# A nanobody against a Rothia nasimurium RelE family toxin

A histidine sits among leucines and charged side chains on the largely helical binding site of this target, a type II toxin-antitoxin system RelE family toxin from Rothia nasimurium. Its ring can both cover nonpolar groups and form hydrogen bonds. The binder was a 114-residue nanobody. All structures and binding effects here, however plausible, were computed and not measured.

Target sequence: MAYKVTLSRQAEKFLDRLLVGDRNSALDIHRALKELAENPRPIGSQKLEGSKNSYRIKVKVYRVLYRIDGDRIVVEVFKIGHRREVYRGL

Starting nanobody: QVQLVESGGGLVQAGGSLRLSCAASGSIADLLFMGWYRQAPGKQRELVAAIISGRRPQYADSVKGRFTLSRDNAKNTVYLQMNSLKPEDTAVYYCNVVDDDDYWGQGTQVTVSS

A model of the two together, with the target as the first chain:
Amino acid sequence: MAYKVTLSRQAEKFLDRLLVGDRNSALDIHRALKELAENPRPIGSQKLEGSKNSYRIKVKVYRVLYRIDGDRIVVEVFKIGHRREVYRGL
Amino acid sequence: QVQLVESGGGLVQAGGSLRLSCAASGSIADLLFMGWYRQAPGKQRELVAAIISGRRPQYADSVKGRFTLSRDNAKNTVYLQMNSLKPEDTAVYYCNVVDDDDYWGQGTQVTVSS
């Protein structure tokens, strides 16, 4: 029923730094990640163009990029970052 | 819905240690956020140490390596172990927890003399 949410090393480090610099945004992102465990395609989620199973959600100026593995019931958060930076290198 | 009681503050010489305690009136196992802030006279309240549920503790750069955040779910208590204390650590220390709401303790004074 609930998906397991895993974070890449980049995503973990981003959240760790954000907690120190902007607690409320870090908490909002954490709440959004918990929501993904219950529903990996919440309202406002958007499929990334040119991908089979990659999506993004918005949290304030930040973006959470993730993949859904329905077979293993896993959400893989592969990048978190500011909206102006997060799409670079994709 | 959560009441917080802080203890363990006091006067200590530089280089000394203190352990702050924050006892919660309810279970802390499922809280979203638990942390310690401090505020020195004339300064803004700043984060000292914090934990989001399911993640490792995070520390302000100024206390990293000297302070350790821990918890005891059986006692519903959050701890801040403060070692190698410096005069600049002098402040009122506040416990903070977040569930659906944001809860704060009354604060405990820590004074580090040279």

Numbering is sequential along each chain and follows no antibody scheme. In the starting model, the nanobody's Leu32, Phe33, Ile52 and Val98 surrounded the target's Leu27, with Leu32 and Ile52 also reaching that histidine, His30. Binder residues Arg55 and Gln58 engaged the target's Asp16, while Asn96 and Asp102 held its Arg23. Each step changed two nanobody residues in the best design so far.

## Step 1: Leu32Tyr and Asp102Leu

Predicted binding by the Leu32Tyr, Asp102Leu variant trailed far behind that of the starting design. In CDR1, Leu32 had rested against the target's Leu27, His30 and Arg31, where tyrosine may be too bulky. In CDR3, leucine could not replace the salt bridge from Asp102 to the target's Arg23. The variant could not be placed reliably, and both changes were dropped.

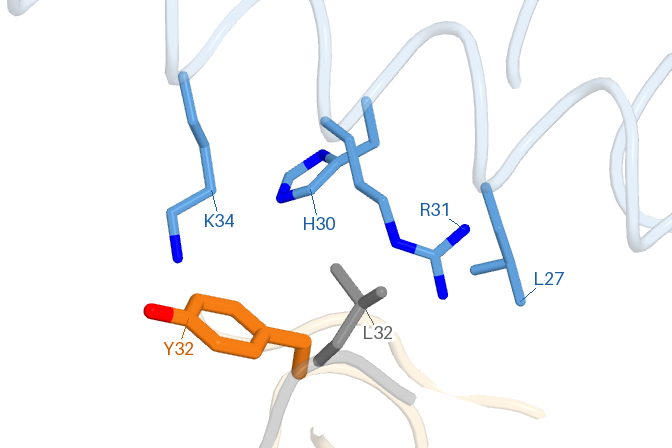
Leu32Tyr overlaid on the earlier pose near target Leu27, His30, Arg31 and Lys34, with the old side chain gray, the new one orange and the target blue. Here and below, any dashes link polar atoms that lie close in one sampled model; the text counts only contacts that most of the models share.

## Step 2: Phe33Trp and Asn96Tyr

Phe33Trp with Asn96Tyr pushed predicted binding sharply downward. Phe33 had lain against the target's Leu19, Arg23 and Leu27, and Asn96 had hydrogen-bonded to the same arginine. Enlarging both may have crowded this spot, though no dependable pose emerged to show it.

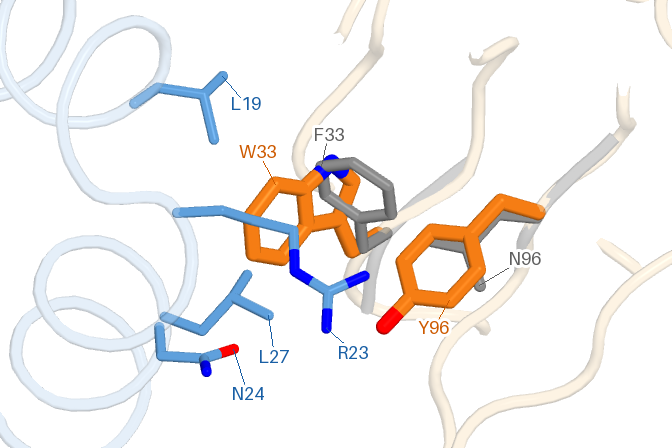
Phe33Trp and Asn96Tyr overlaid on the earlier pose near target Leu19, Arg23 and Leu27.

## Step 3: Ile52Arg and Asp102Glu

Ile52Arg and Asp102Glu yielded a much looser predicted binder, with an uncertain pose. In CDR2, Ile52 had covered the target's Leu19, Ala26, Leu27 and His30, a mostly nonpolar patch offering little to a charged arginine. Glutamate preserved the charge facing the target's Arg23, making Arg52 the likelier cause.

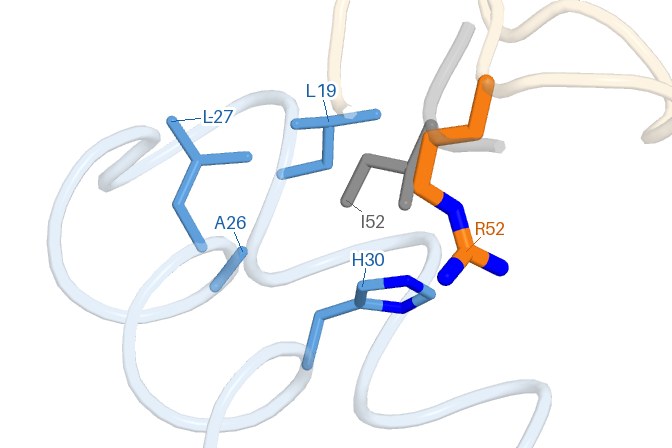
Ile52Arg overlaid on the earlier pose near target Leu19, Ala26, Leu27 and His30.

## Step 4: Asp99Gly and Asp102Ser

Modelled binding by the Asp99Gly, Asp102Ser variant resembled that of the starting design, which was retained. Position 99 only grazed the target's Arg31 with either residue. Ser102 gave up the salt bridge to the target's Arg23, and the binder's Arg55 left the target's Leu15. The bridge therefore seemed dispensable here, unless the glycine compensated for it.

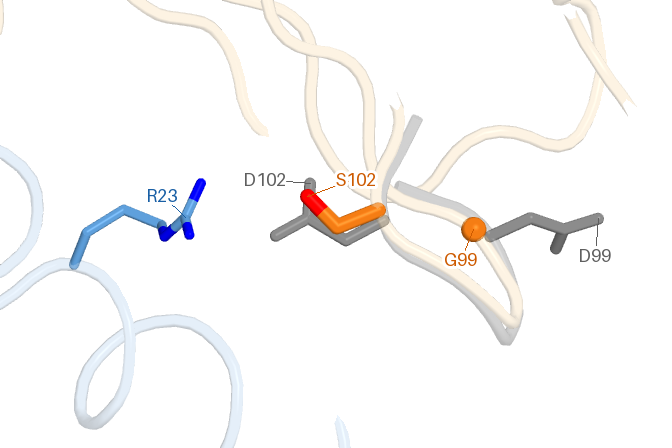
Asp99Gly and Asp102Ser with target Arg23.

## Step 5: Phe33Leu and Val98Tyr

Phe33Leu with Val98Tyr moved predicted binding downward. Both original residues had touched the target's Leu27. Swapping a flat ring for leucine and a compact valine for tyrosine may have spoiled the fit around it, but the new pose was too uncertain to tell.

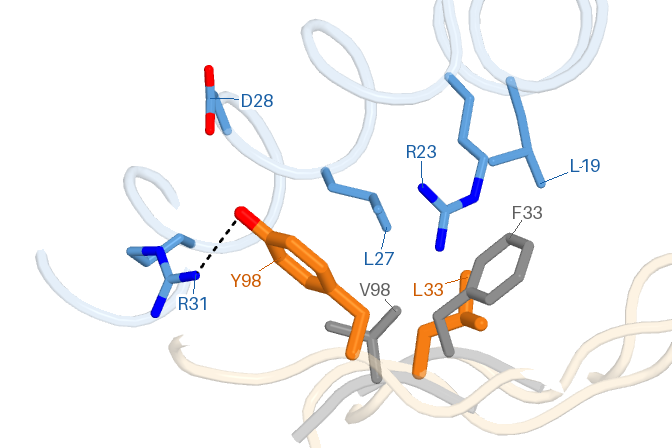
Phe33Leu and Val98Tyr near target Leu19, Arg23, Leu27 and Arg31.

## Step 6: Leu32His and Asp99Glu

Applied to the starting design, Leu32His and Asp99Glu gave a looser predicted binder with no settled pose. Histidine put a polar ring where leucine had met the target's Leu27, His30 and Arg31. That seemed the more disruptive change, since Glu99 merely lengthened an acid at the fringe of the interface.

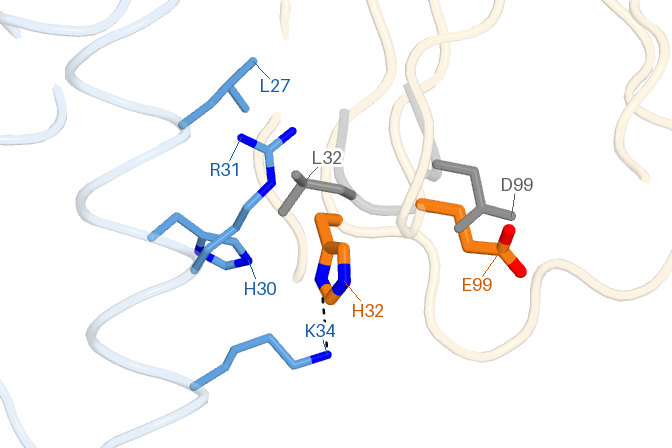
Leu32His and Asp99Glu near target Leu27, His30, Arg31 and Lys34.

## Step 7: Ile52Leu and Asp102Glu

Predicted binding by the Ile52Leu, Asp102Glu variant far surpassed that of the starting design, and both changes were carried forward. Leucine branches farther from the backbone than isoleucine, and Leu52 traded the target's Ala26 and Leu27 for Leu15 while keeping Leu19 and His30. Glu102 maintained the salt bridge to the target's Arg23.

Nearby, the binder's Ser53 gained hydrogen bonds to the target's His30, and Leu32 shifted from the target's Leu27 and His30 toward Lys34. Step 3 had also contained Glu102, so leucine clearly suited the model better than arginine at 52, although the gain over the start could not be assigned to either change alone.

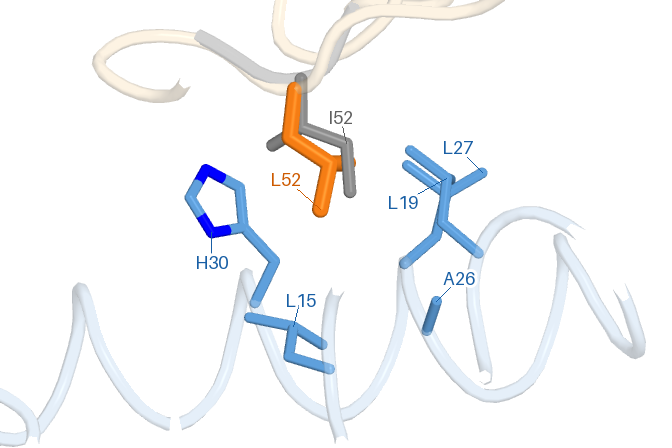
Ile52Leu with target Leu15, Leu19, Ala26, Leu27 and His30.

## Step 8: Leu32Tyr and Arg55Gly

Leu32Tyr with Arg55Gly drove predicted binding far below the best design so far. Leu32 had been lying against the target's Arg31 and Lys34, and Arg55 against its Leu15 and His30. Glycine removed a long side chain and may have loosened CDR2. As in step 1, a Tyr32 variant lacked a reliable pose, but again it had a companion change.

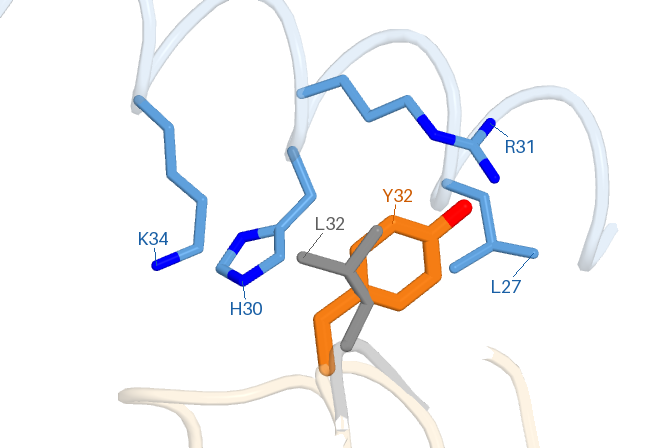
Leu32Tyr overlaid on the earlier pose near target Leu27, His30, Arg31 and Lys34.

## Step 9: Phe33Tyr and Leu52Val

Phe33Tyr and Leu52Val yielded a predicted binder about equivalent to the best design so far, and were not kept. Tyrosine preserved the ring's contacts with the target's Leu19, Arg23 and Leu27. The shorter valine held the target's Leu19 and His30 but lost Leu15, and the binder's Ser53 lost its backbone hydrogen bond to His30. These conservative substitutions appeared tolerable together.

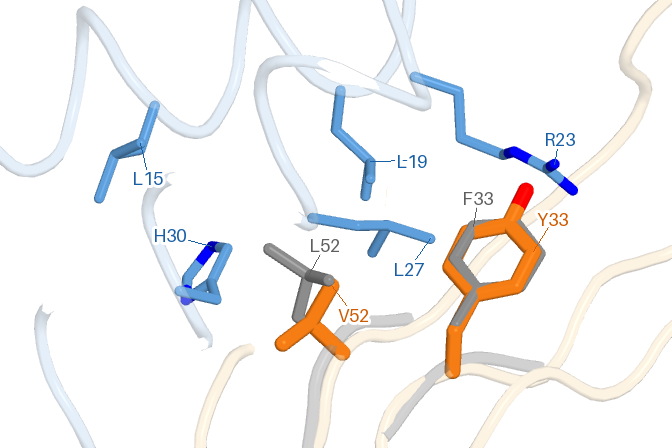
Phe33Tyr and Leu52Val with target Leu15, Leu19, Arg23, Leu27 and His30.

## Step 10: Ser53Glu and Asp101Asn

Computed binding by the Ser53Glu, Asp101Asn variant exceeded that of the best design so far, and both changes were adopted. Ser53 had hydrogen-bonded to the target's His30. The longer glutamate kept a hydrogen bond, lay against that histidine and added a salt bridge to the target's Lys34. This pairing plausibly explained the gain, since position 101 had no lasting target contact before or after.

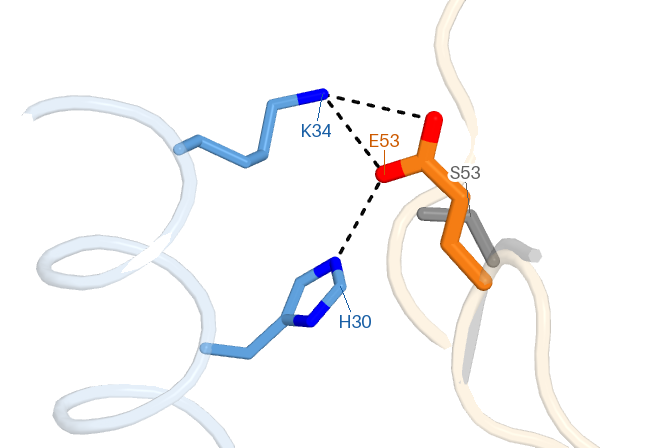
Ser53Glu with target His30 and Lys34.

## Step 11: Arg55Asn and Gln58Arg

Arg55Asn with Gln58Arg sent predicted binding steeply downward, leaving the pose unresolved. Arg55 had by then been forming salt bridges with the target's Glu12 and Asp16, which neutral asparagine cannot do. Gln58 had rested against the target's Asp16 and Leu19. Moving the positive charge to 58 apparently was no substitute.

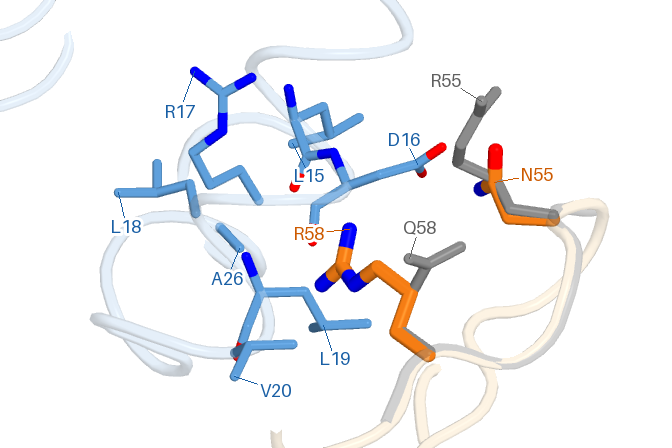
Arg55Asn and Gln58Arg overlaid on the earlier pose near target Leu15, Asp16, Leu19 and Val20.

## Step 12: Phe33Arg and Asp100Gly

Phe33Arg and Asp100Gly produced a far looser predicted binder that could not be positioned with confidence. Asp100 had made no stable target contact. Arg33, however, replaced the ring covering the target's Leu19 and Leu27 and would bring positive charge beside its Arg23, a likely mismatch on both grounds.

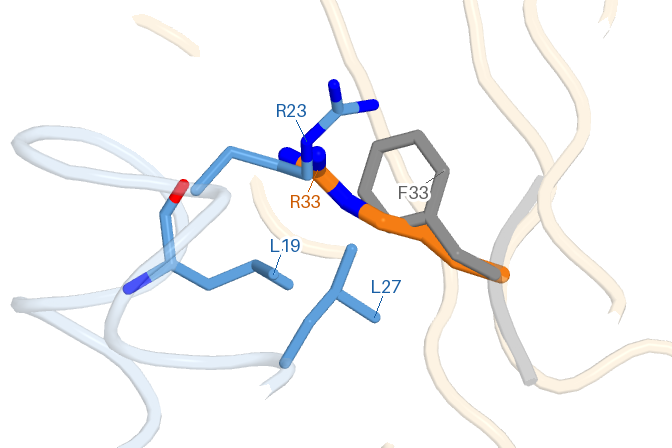
Phe33Arg overlaid on the earlier pose near target Leu19, Arg23 and Leu27.

## Step 13: Leu52Gly and Arg55Asn

Predicted binding by the Leu52Gly, Arg55Asn variant fell far short of the best design so far. Glycine removed the side chain covering the target's Leu15, Leu19 and His30, while asparagine removed the charge paired with its Glu12 and Asp16. Either loss could account for the absence of a trustworthy pose.

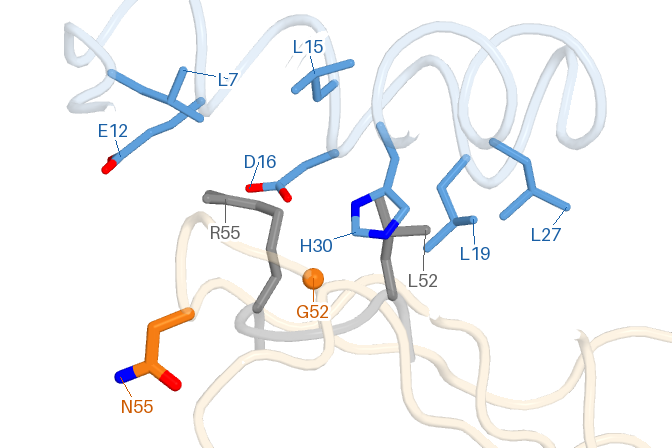
Leu52Gly and Arg55Asn near target Glu12, Leu15, Asp16, Leu19 and His30.

## Step 14: Phe33Val and Gln58Ile

Phe33Val with Gln58Ile lowered predicted binding greatly. Val33 reached only the target's Leu27, losing Leu19 and Arg23. Ile58 still touched the target's Asp16 and Leu19, but its side chain cannot hydrogen-bond. The binder's Glu53 also lost the target's His30, suggesting that the effects spread beyond the changed residues.

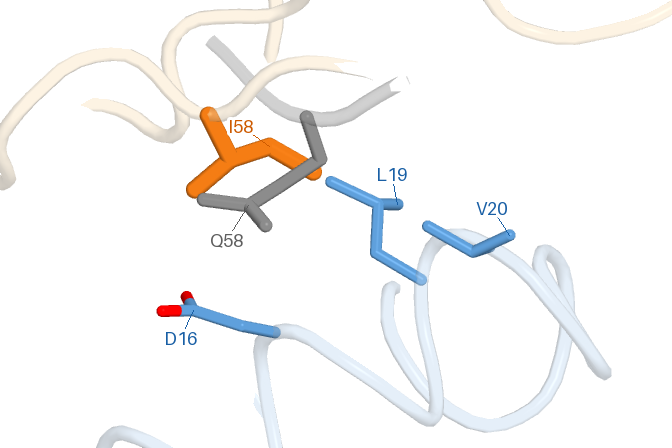
Gln58Ile with target Asp16, Leu19 and Val20.

## Step 15: Leu31Ala and Met34Leu

Leu31Ala and Met34Leu yielded a tighter predicted binder, which became the best design so far. Neither CDR1 position made steady contact with the target before or after, and the binder's Phe33 lost its contact with the target's Leu27. The contacts did not explain the gain, though an indirect effect on loop shape was possible.

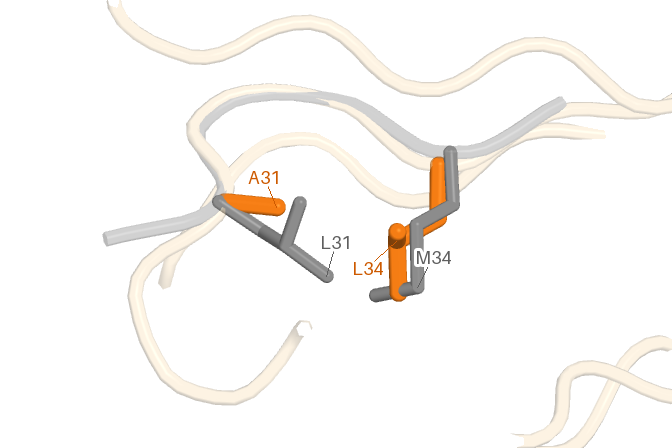
Leu31Ala and Met34Leu, with no target residue close enough to draw.

## Step 16: Glu53Ile and Asp99Asn

Modelled binding by the Glu53Ile, Asp99Asn variant trailed that of the best design so far. Isoleucine still touched the target's His30 but lost both the hydrogen bond to it and the salt bridge to Lys34. Asn99, like the aspartate, only brushed the target's Arg31, so the missing polar contacts at 53 were the likelier explanation.

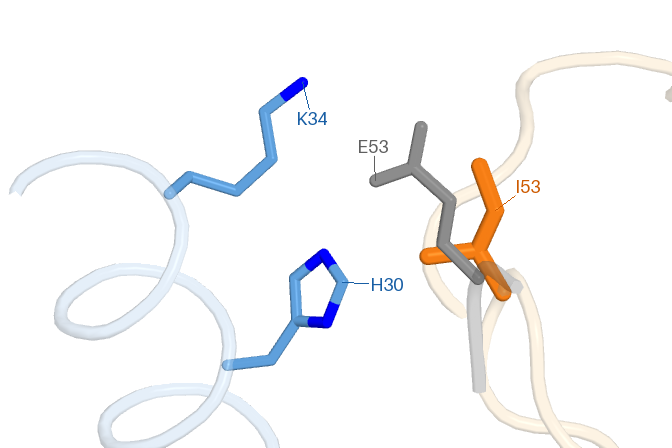
Glu53Ile with target His30 and Lys34.

## Step 17: Gln58Asp and Asp99Asn

Gln58Asp with Asp99Asn pushed predicted binding far downward. Gln58 had hydrogen-bonded to the target's Asp16 and touched Leu19, whereas aspartate lost those contacts and set a negative charge close to Asp16. Asn99 remained peripheral and had also been present in the milder decline of step 16, pointing to repulsion at 58.

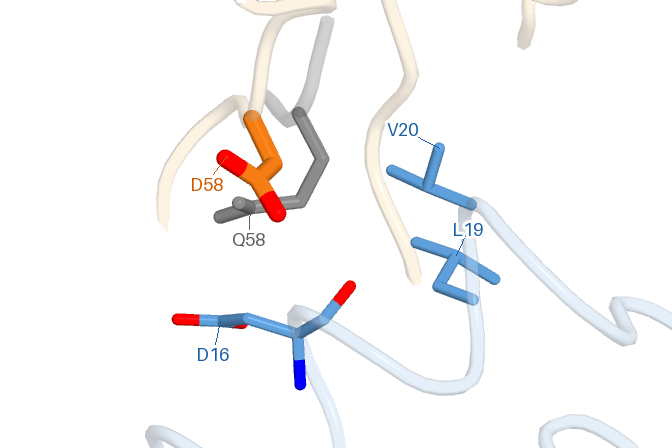
Gln58Asp with target Asp16, Leu19 and Val20.

## Step 18: Ala50Leu and Leu52Ile

Ala50Leu and Leu52Ile gave a much looser predicted binder. Leu50 touched the target's Leu19 as alanine had, but Ile52 kept only His30, losing Leu15 and Leu19. The binder's Glu53 also came away from the target's His30. Isoleucine had reached Leu19 in the starting design, so the added bulk at 50 may have displaced it.

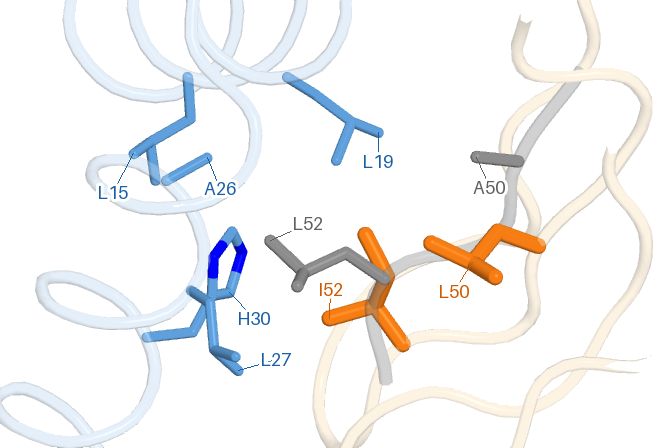
Ala50Leu and Leu52Ile with target Leu15, Leu19, Ala26, Leu27 and His30.

## Step 19: Phe33Ile and Glu53Asp

Predicted binding by the Phe33Ile, Glu53Asp variant lagged behind that of the best design so far. Ile33 kept the target's Arg23 but exchanged Leu19 for Leu27. The shorter Asp53 preserved the salt bridge to the target's Lys34 but lost the hydrogen bond to His30. Either shortfall could have contributed, and neither change was kept.

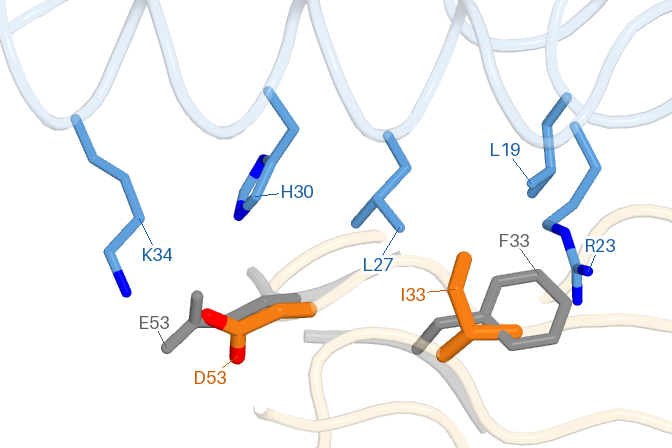
Phe33Ile and Glu53Asp with target Leu19, Arg23, Leu27, His30 and Lys34.

## The resulting design

The best design overall came from step 15 and carried Leu31Ala, Met34Leu, Ile52Leu, Ser53Glu, Asp101Asn and Asp102Glu. It had a confidently modelled interface and was predicted to bind far better than the start.

Final nanobody: QVQLVESGGGLVQAGGSLRLSCAASGSIADALFLGWYRQAPGKQRELVAAILEGRRPQYADSVKGRFTLSRDNAKNTVYLQMNSLKPEDTAVYYCNVVDDNEYWGQGTQVTVSS

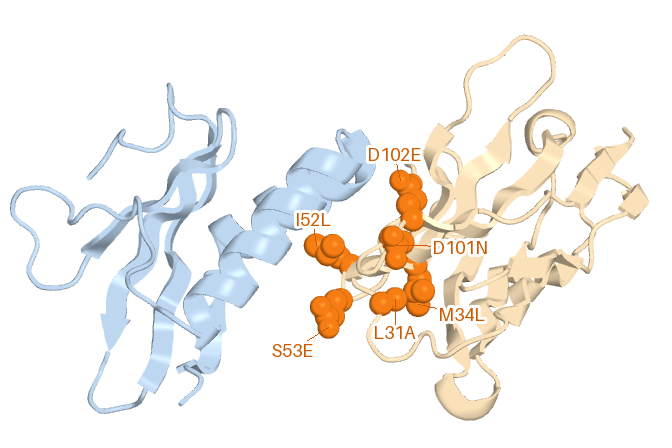
The final complex, with the target pale blue, the binder pale orange and side chains differing from the start as orange spheres.

## What this target wants from a binder

The predictions favored a nonpolar center with polar partners around it, although paired changes leave each preference an inference. At the center, they favored leucine at binder position 52 over the target's Leu15, Leu19 and His30, a small alanine at 50, and phenylalanine at 33 against the target's Leu19 and Arg23. Tyr33 with Val52 was tolerated. Binder residues Leu32, Leu47 and Val98 supplied further packing, against the target's Arg31 and Lys34, Val20, and Leu27 respectively.

Around this center, the models favored Glu53 for the target's His30 and Lys34, and positive Arg55 with neutral, hydrogen-bonding Gln58 for its Asp16. Asn96 and Glu102 met the target's Arg23, though an acid at 102 appeared less essential.

The predictions disfavored variants with arginine at 33 or 52, glycine at 52, aspartate at 58, or no arginine at 55. They also disfavored those that put tyrosine or histidine at 32, replaced the ring at 33 with an aliphatic side chain, or added bulk at 33, 50, 96 or 98 beyond that tolerated Tyr33.